# Reading a minibinder's interface with archease

The target is archease, an archaeal protein that assists RNA ligation.

Target sequence: MRAMQKRLSPAVKKGVVEGMSGTCGGFELLPHTADIMVRAKGRSIEEAFSNAAVGMYEVMTSVASIEPLEDREVVAEGFDLENLLYNFLENLLVLLDTEGFLVSRVKSLRISKTEEGYRLTAVVSGERFSPDKHESRVLVKAITYHEMRIYREDNCYVVEYVPDI

Starting binder, a minibinder of 81 residues: SEYERLAEEALDLVDKGEDPEKAKEILDFLLSSPENEIFYKKWFERYKGKSEEEVKKIFEDAGVPVKPRMLKAFKYMKEKQ

Backbone model:
Amino acid sequence: MRAMQKRLSPAVKKGVVEGMSGTCGGFELLPHTADIMVRAKGRSIEEAFSNAAVGMYEVMTSVASIEPLEDREVVAEGFDLENLLYNFLENLLVLLDTEGFLVSRVKSLRISKTEEGYRLTAVVSGERFSPDKHESRVLVKAITYHEMRIYREDNCYVVEYVPDI
Amino acid sequence: SEYERLAEEALDLVDKGEDPEKAKEILDFLLSSPENEIFYKKWFERYKGKSEEEVKKIFEDAGVPVKPRMLKAFKYMKEKQ
């Protein structure tokens, strides 16, 4: 995907995709009233979930400033894909809560079907938050189901959600 | 630190069942801070000998809500111990 082509006035919010299609990857942050929507894409549901996770940290800080120095294993379960995404993102926030851990990269992520729904295992990479290094934008207080959507568009899986900030 | 002092103050209020509005205000501040790890560490140290249900009851009896992520963090820290 080329850089965003929409000419942004000073009042235009960040992260608008100008109707280009055929590109499956990454994330964007979209204005949403007083909040921000994360929209992520991937050629697989795993890639879309991975990009959705990294997008959550871009809400809170500059992901470019997070060096992938340490790994963490994350496991989540859910009775459907939305519940799985909710639990996965909340478990990442627990790493931030308990260890100050910021994620810039998902090294691997696998989703498996289970009798009760789905199981997700991931290895994420990042580093501990440091106020001297990492910008403090806003904290994600919680993940919500509000406007959470997981769907296909063309050849892409798309994940959208609105974190509570 | 100031965050450590505030965490101890809020948790003391909860334990005593005193001034739930002040306890809530302190917790809202700490949990909205990029330094919220300081609260979670103090919280775990104080209650690590109790079950999640016991901690939830302590907070409910004090009139201070426990959010689901607080219980997830507590469980995570117990498992890591």

The site on the target includes a helical stretch from N87 to E99, rich in acidic and nonpolar side chains, with M60, R128, F129 and the E135–A142 loop nearby. The binder meets it with helices 3 and 5 and a loop just before helix 3. All structures and binding effects here are model predictions, not experimental findings.

Each candidate carries one binder mutation and is compared with the current lead, initially the starting binder. A mutation is carried forward only when its candidate becomes the lead.

## Helices 3 and 5

Would dropping Y76R from the panel mean missing a better binder?

Prediction: No, it binds about the same. On helix 5, Y76 lies against target V94, L95, T98 and E99, hydrogen-bonding to E99. Arginine forms a salt bridge with E99 and a hydrogen bond to T98 but loses L95. Small contacts also appear elsewhere, yet the changes seem to balance out.

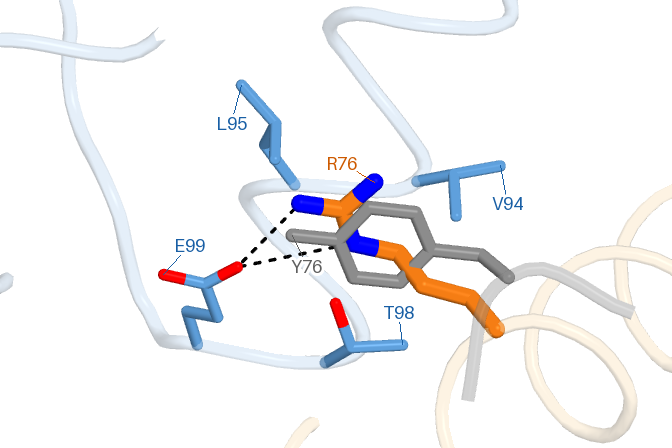
Y76R beside target V94, L95, T98 and E99, with the old side chain gray, the new one orange and target residues blue. Only one of the repeated predictions is pictured each time, with dashes for its possible hydrogen bonds; the description keeps to bonds found in a majority of the models.

Can you tell whether K41E compromises binding?

Prediction: Binding is intact, and about the same. K41, on helix 3, sits near target R128, another positive charge. Glutamate removes that pairing but finds no steady partner, which suggests the repulsion costs little.

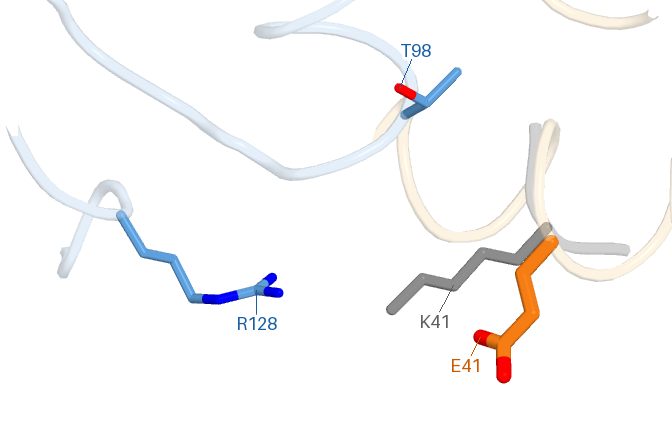
K41E with target T98 and R128.

Does K72G enhance binding to the target?

Prediction: No, it reduces binding. K72, on helix 5, hydrogen-bonds to target N87, whereas glycine only grazes V94. The lost bond is a likely cause, and glycine also tends to destabilize helices.

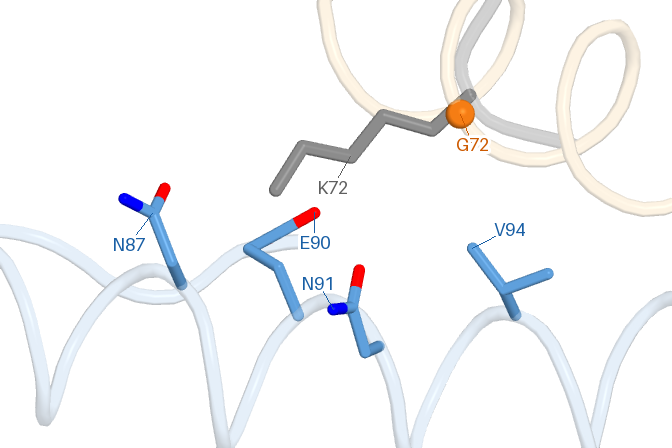
K72G with target N87, E90, N91 and V94.

Is K41N an upgrade or a downgrade for binding?

Prediction: Neither; it is a sideways move. Asparagine removes the positive charge near target R128 and just brushes T98. With positive, negative and neutral residues faring alike, position 41 appears to contribute little.

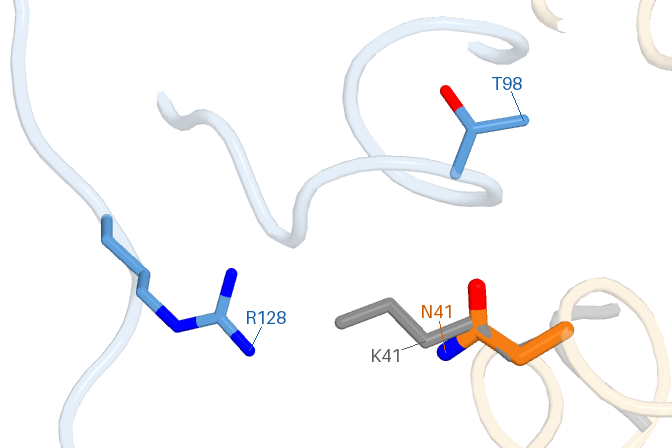
K41N with target T98 and R128.

## Around target D97

Would leaving out R69Q mean missing a better binder?

Prediction: No, binding declines sharply. R69, on helix 5, forms a salt bridge with target D97, rests against L93 and V94, and hydrogen-bonds to the backbone of V140 and K141. With glutamine, the model cannot place the binder reliably. A shorter, neutral side chain probably cannot tie the target's helix and loop together as arginine does.

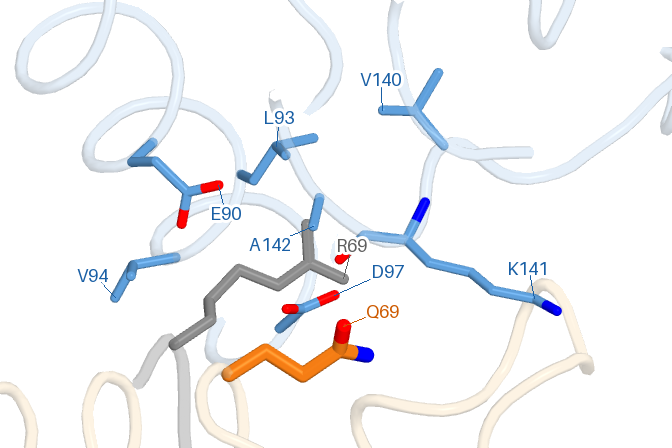
R69Q with target L93, V94, D97, V140 and K141.

Does Y40K compromise binding?

Prediction: Yes, severely. Y40, on helix 3, lies against target D97, and with lysine no dependable binding arrangement emerges. A positive charge beside an aspartate looks attractive, but a flexible chain apparently cannot replace the broad, rigid ring.

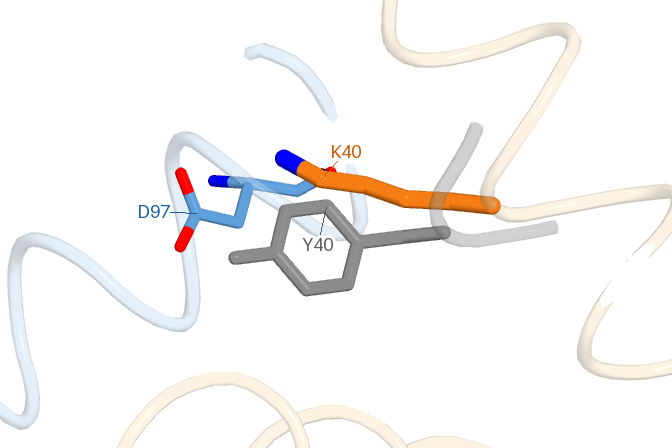
Y40K with target D97.

Does N36I enhance binding?

Prediction: Yes, it enhances binding, and this candidate becomes the current lead. On helix 3, N36 hydrogen-bonds to target D97; isoleucine nestles against that residue instead. Binder P34 also gains contact with target S136, and binder K72 with target E90. A snug nonpolar fit may be worth more here than a hydrogen bond that competes with water.

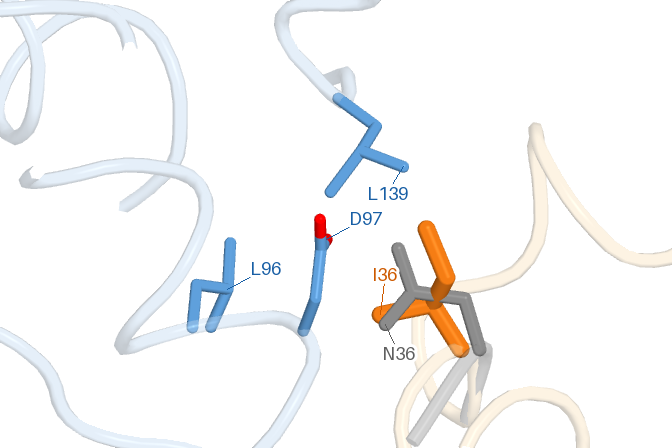
N36I with target L96, D97 and L139.

For binding, is I36Y an upgrade or a downgrade?

Prediction: A downgrade. Tyrosine keeps isoleucine's contact with target D97 and adds L96, and helix 5 picks up contacts with target V94 and N91. However, binder P34 loses target F129 and S136. The larger ring may be levering the neighboring binder loop away.

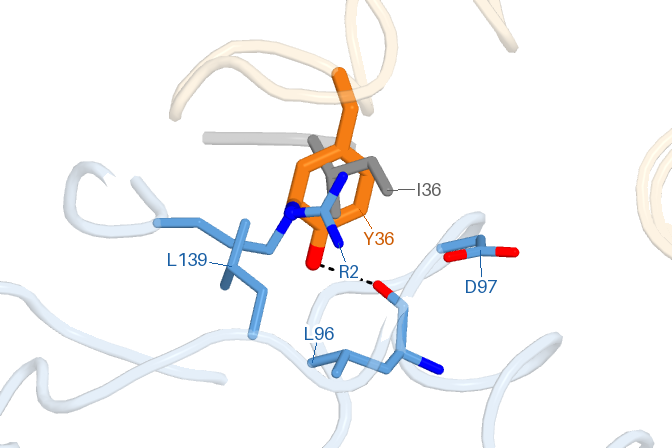
I36Y with target L96, D97 and L139.

Would skipping E37H mean overlooking a better binder?

Prediction: No, it binds about the same. E37, on helix 3, touches target T98, E99 and G100 and forms a salt bridge with R128. Histidine keeps only E99 and G100, so the salt bridge appears dispensable.

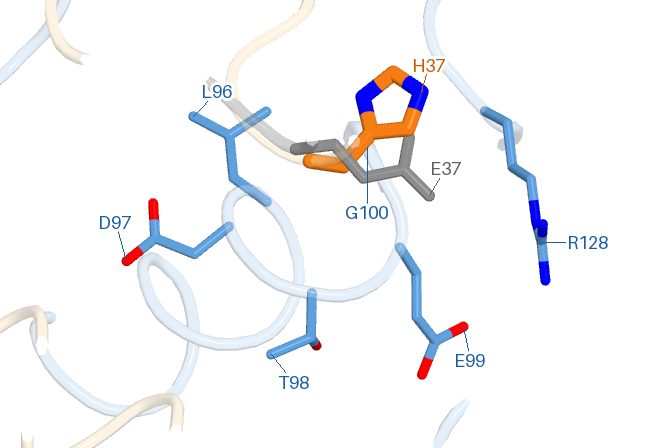
E37H with target T98, E99, G100 and R128.

Can you tell whether R69S compromises binding?

Prediction: Yes, binding is badly compromised. Serine only skims target E90, giving up arginine's contact with L93, its salt bridge with D97 and its bonds to the V140 and K141 backbone. The binder shifts: its Y40 meets target T98 and its P34 leaves target S136. As with glutamine, the missing reach and charge are the likely cause.

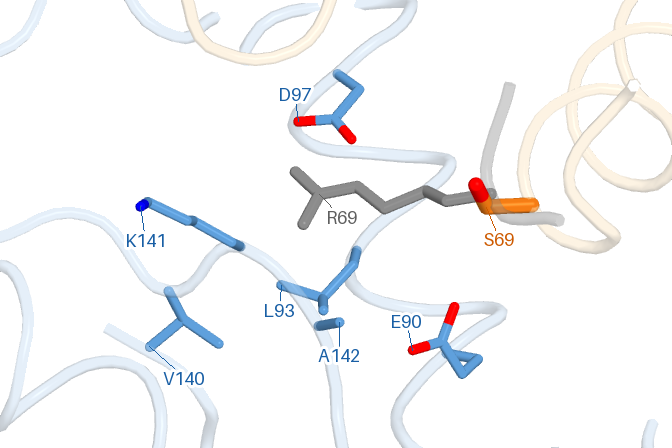
R69S with target E90, L93, D97, V140 and K141.

## Helix 5 and the target's helical face

Does K72E enhance binding?

Prediction: No, it greatly reduces binding. In the current lead, K72 lies along target E90 and V94, while glutamate hardly reaches V94. Binder R69 gains a salt bridge with E90 and contact with V94 but loses its bond to the V140 backbone. A negative charge near E90 is probably repelled and may disturb that arginine as well.

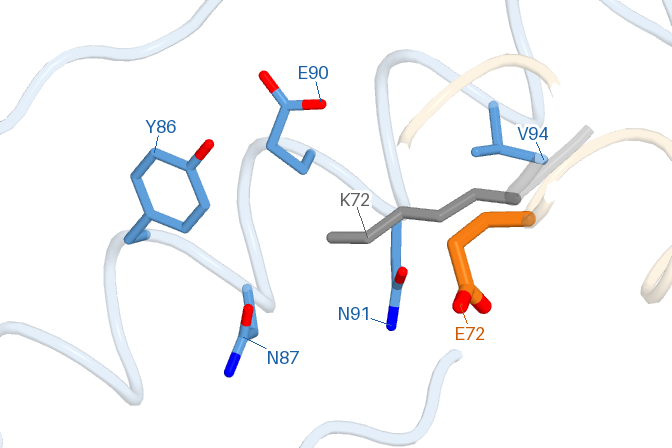
K72E with target N87, E90, N91 and V94.

With I36 now in place, is Y76R an upgrade or a downgrade?

Prediction: An upgrade, and it joins N36I in the current lead. Arginine keeps tyrosine's contacts with target V94, L95 and T98, replaces the hydrogen bond to E99 with a salt bridge, and hydrogen-bonds to T98. Binder K72 gains a salt bridge with target E90 and a hydrogen bond to N91, and binder I36 reaches target L139. The same mutation made little difference earlier, so its value may depend on how I36 seats the binder.

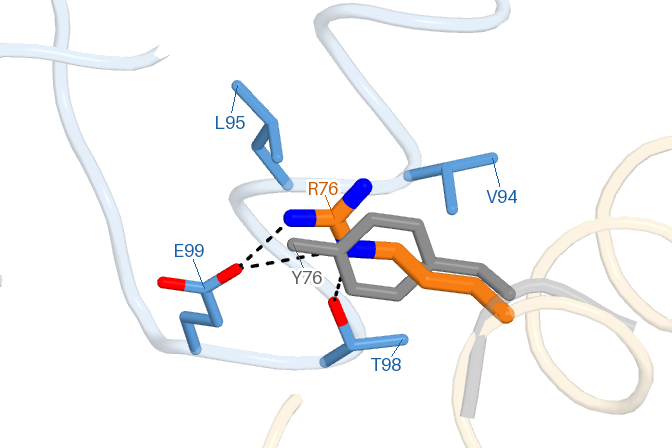
Y76R with target V94, L95, T98 and E99.

Would setting A73V aside mean missing a better binder?

Prediction: No, binding falls steeply. A73, on helix 5, makes only light contact with target V94, D97 and T98. Valine presses against V94 and D97, but binder I36 loses target L139, and binder K72 and R76 lose their hydrogen bonds to target N87 and T98, respectively. The branched side chain seems to wedge the surfaces apart.

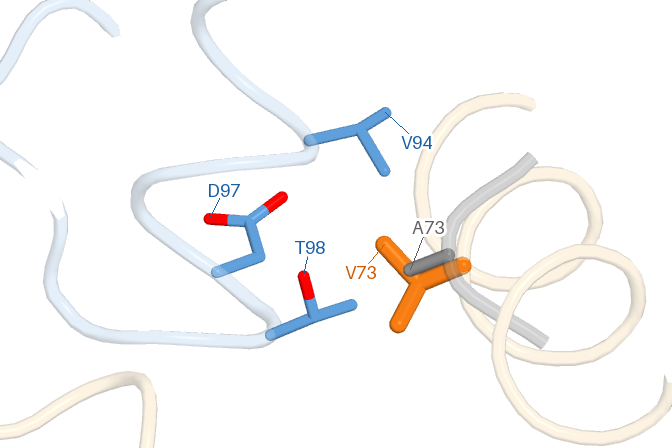
A73V with target V94, D97 and T98.

## The binder's loop and the neighbors of target D97

Does P34F compromise binding?

Prediction: It doesn't; it strengthens binding greatly, and the current lead now carries N36I, Y76R and P34F. In the loop before helix 3, proline touches target F129 and S136. Phenylalanine keeps both and extends to M60, V138 and L139, although binder I36 gives up L139. Covering this largely hydrophobic patch with an aromatic ring plausibly explains the gain.

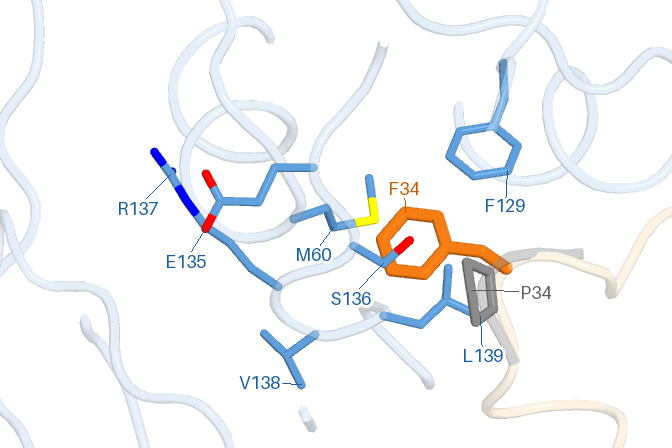
P34F with target M60, F129, S136, V138 and L139.

Does Y40N enhance binding?

Prediction: No, it reduces binding. Asparagine still touches target D97 and adds a hydrogen bond to its backbone. Yet binder E37 loses contact with target D97, binder K72 with target E90, and binder R76 loses its bond to target T98. Taken with the lysine result, this suggests the ring helps seat the wider interface.

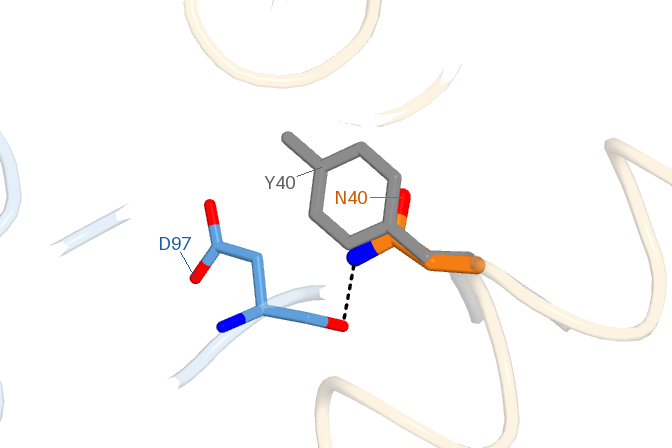
Y40N with target D97.

Is A73S an upgrade or a downgrade for binding?

Prediction: Neither, so the current lead stands. Where alanine makes light contact, serine settles against target D97 and hydrogen-bonds to it. Binder K80 gains close contact with target E99, while binder R69 sits less snugly against D97. Serine is apparently small enough to fit where valine is not.

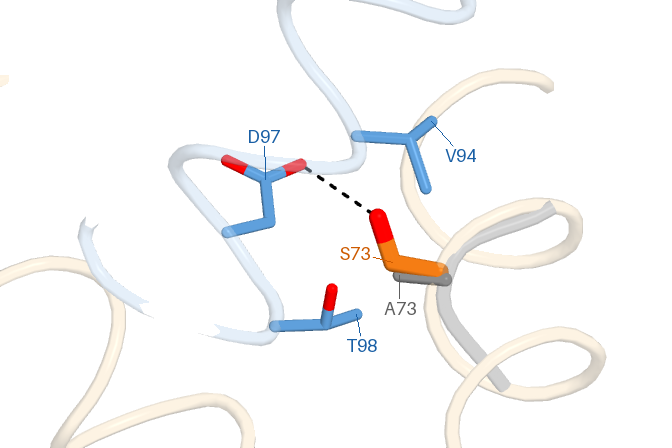
A73S with target V94, D97 and T98.

## What this target wants from a binder

The best design carries P34F, N36I and Y76R. It is predicted to bind far better than the starting binder, and its interface is modelled with confidence.

Final sequence: SEYERLAEEALDLVDKGEDPEKAKEILDFLLSSFEIEIFYKKWFERYKGKSEEEVKKIFEDAGVPVKPRMLKAFKRMKEKQ

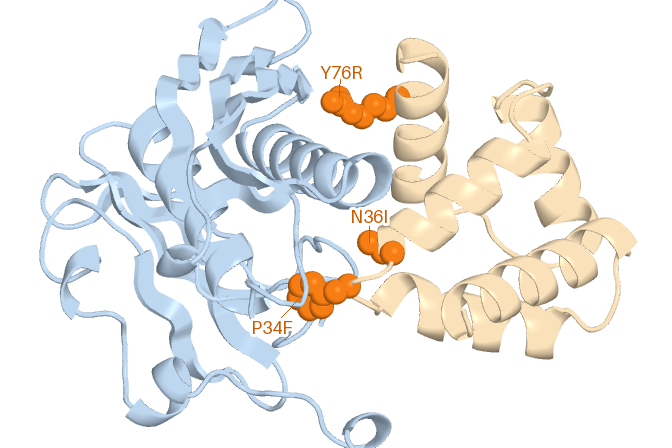
The final complex, with the target pale blue, the binder pale orange and side chains that differ from the start shown as orange spheres.

At the binder's loop and helix 3, the predictions favor well-fitted ring and nonpolar side chains: phenylalanine at 34 for the patch around target M60, F129, V138 and L139, isoleucine at 36 against L96 and D97, and tyrosine at 40 against D97.

On helix 5 they favor long, positive side chains facing the target's acidic residues. R69 links target D97 to the V140 and K141 backbone, K72 engages E90, N87 and N91, and R76 pairs with E99 and T98, though its advantage appears only with I36 present. Position 73 is best kept small, as alanine or serine. Binder positions 37 and 41, near target R128, tolerate the changes tried.

The predictions argue against shortening and neutralizing R69, replacing the ring at 40 with lysine or asparagine, putting glycine or an acid at 72, and adding bulk at 36 or 73, even when the new side chain makes extra contacts of its own.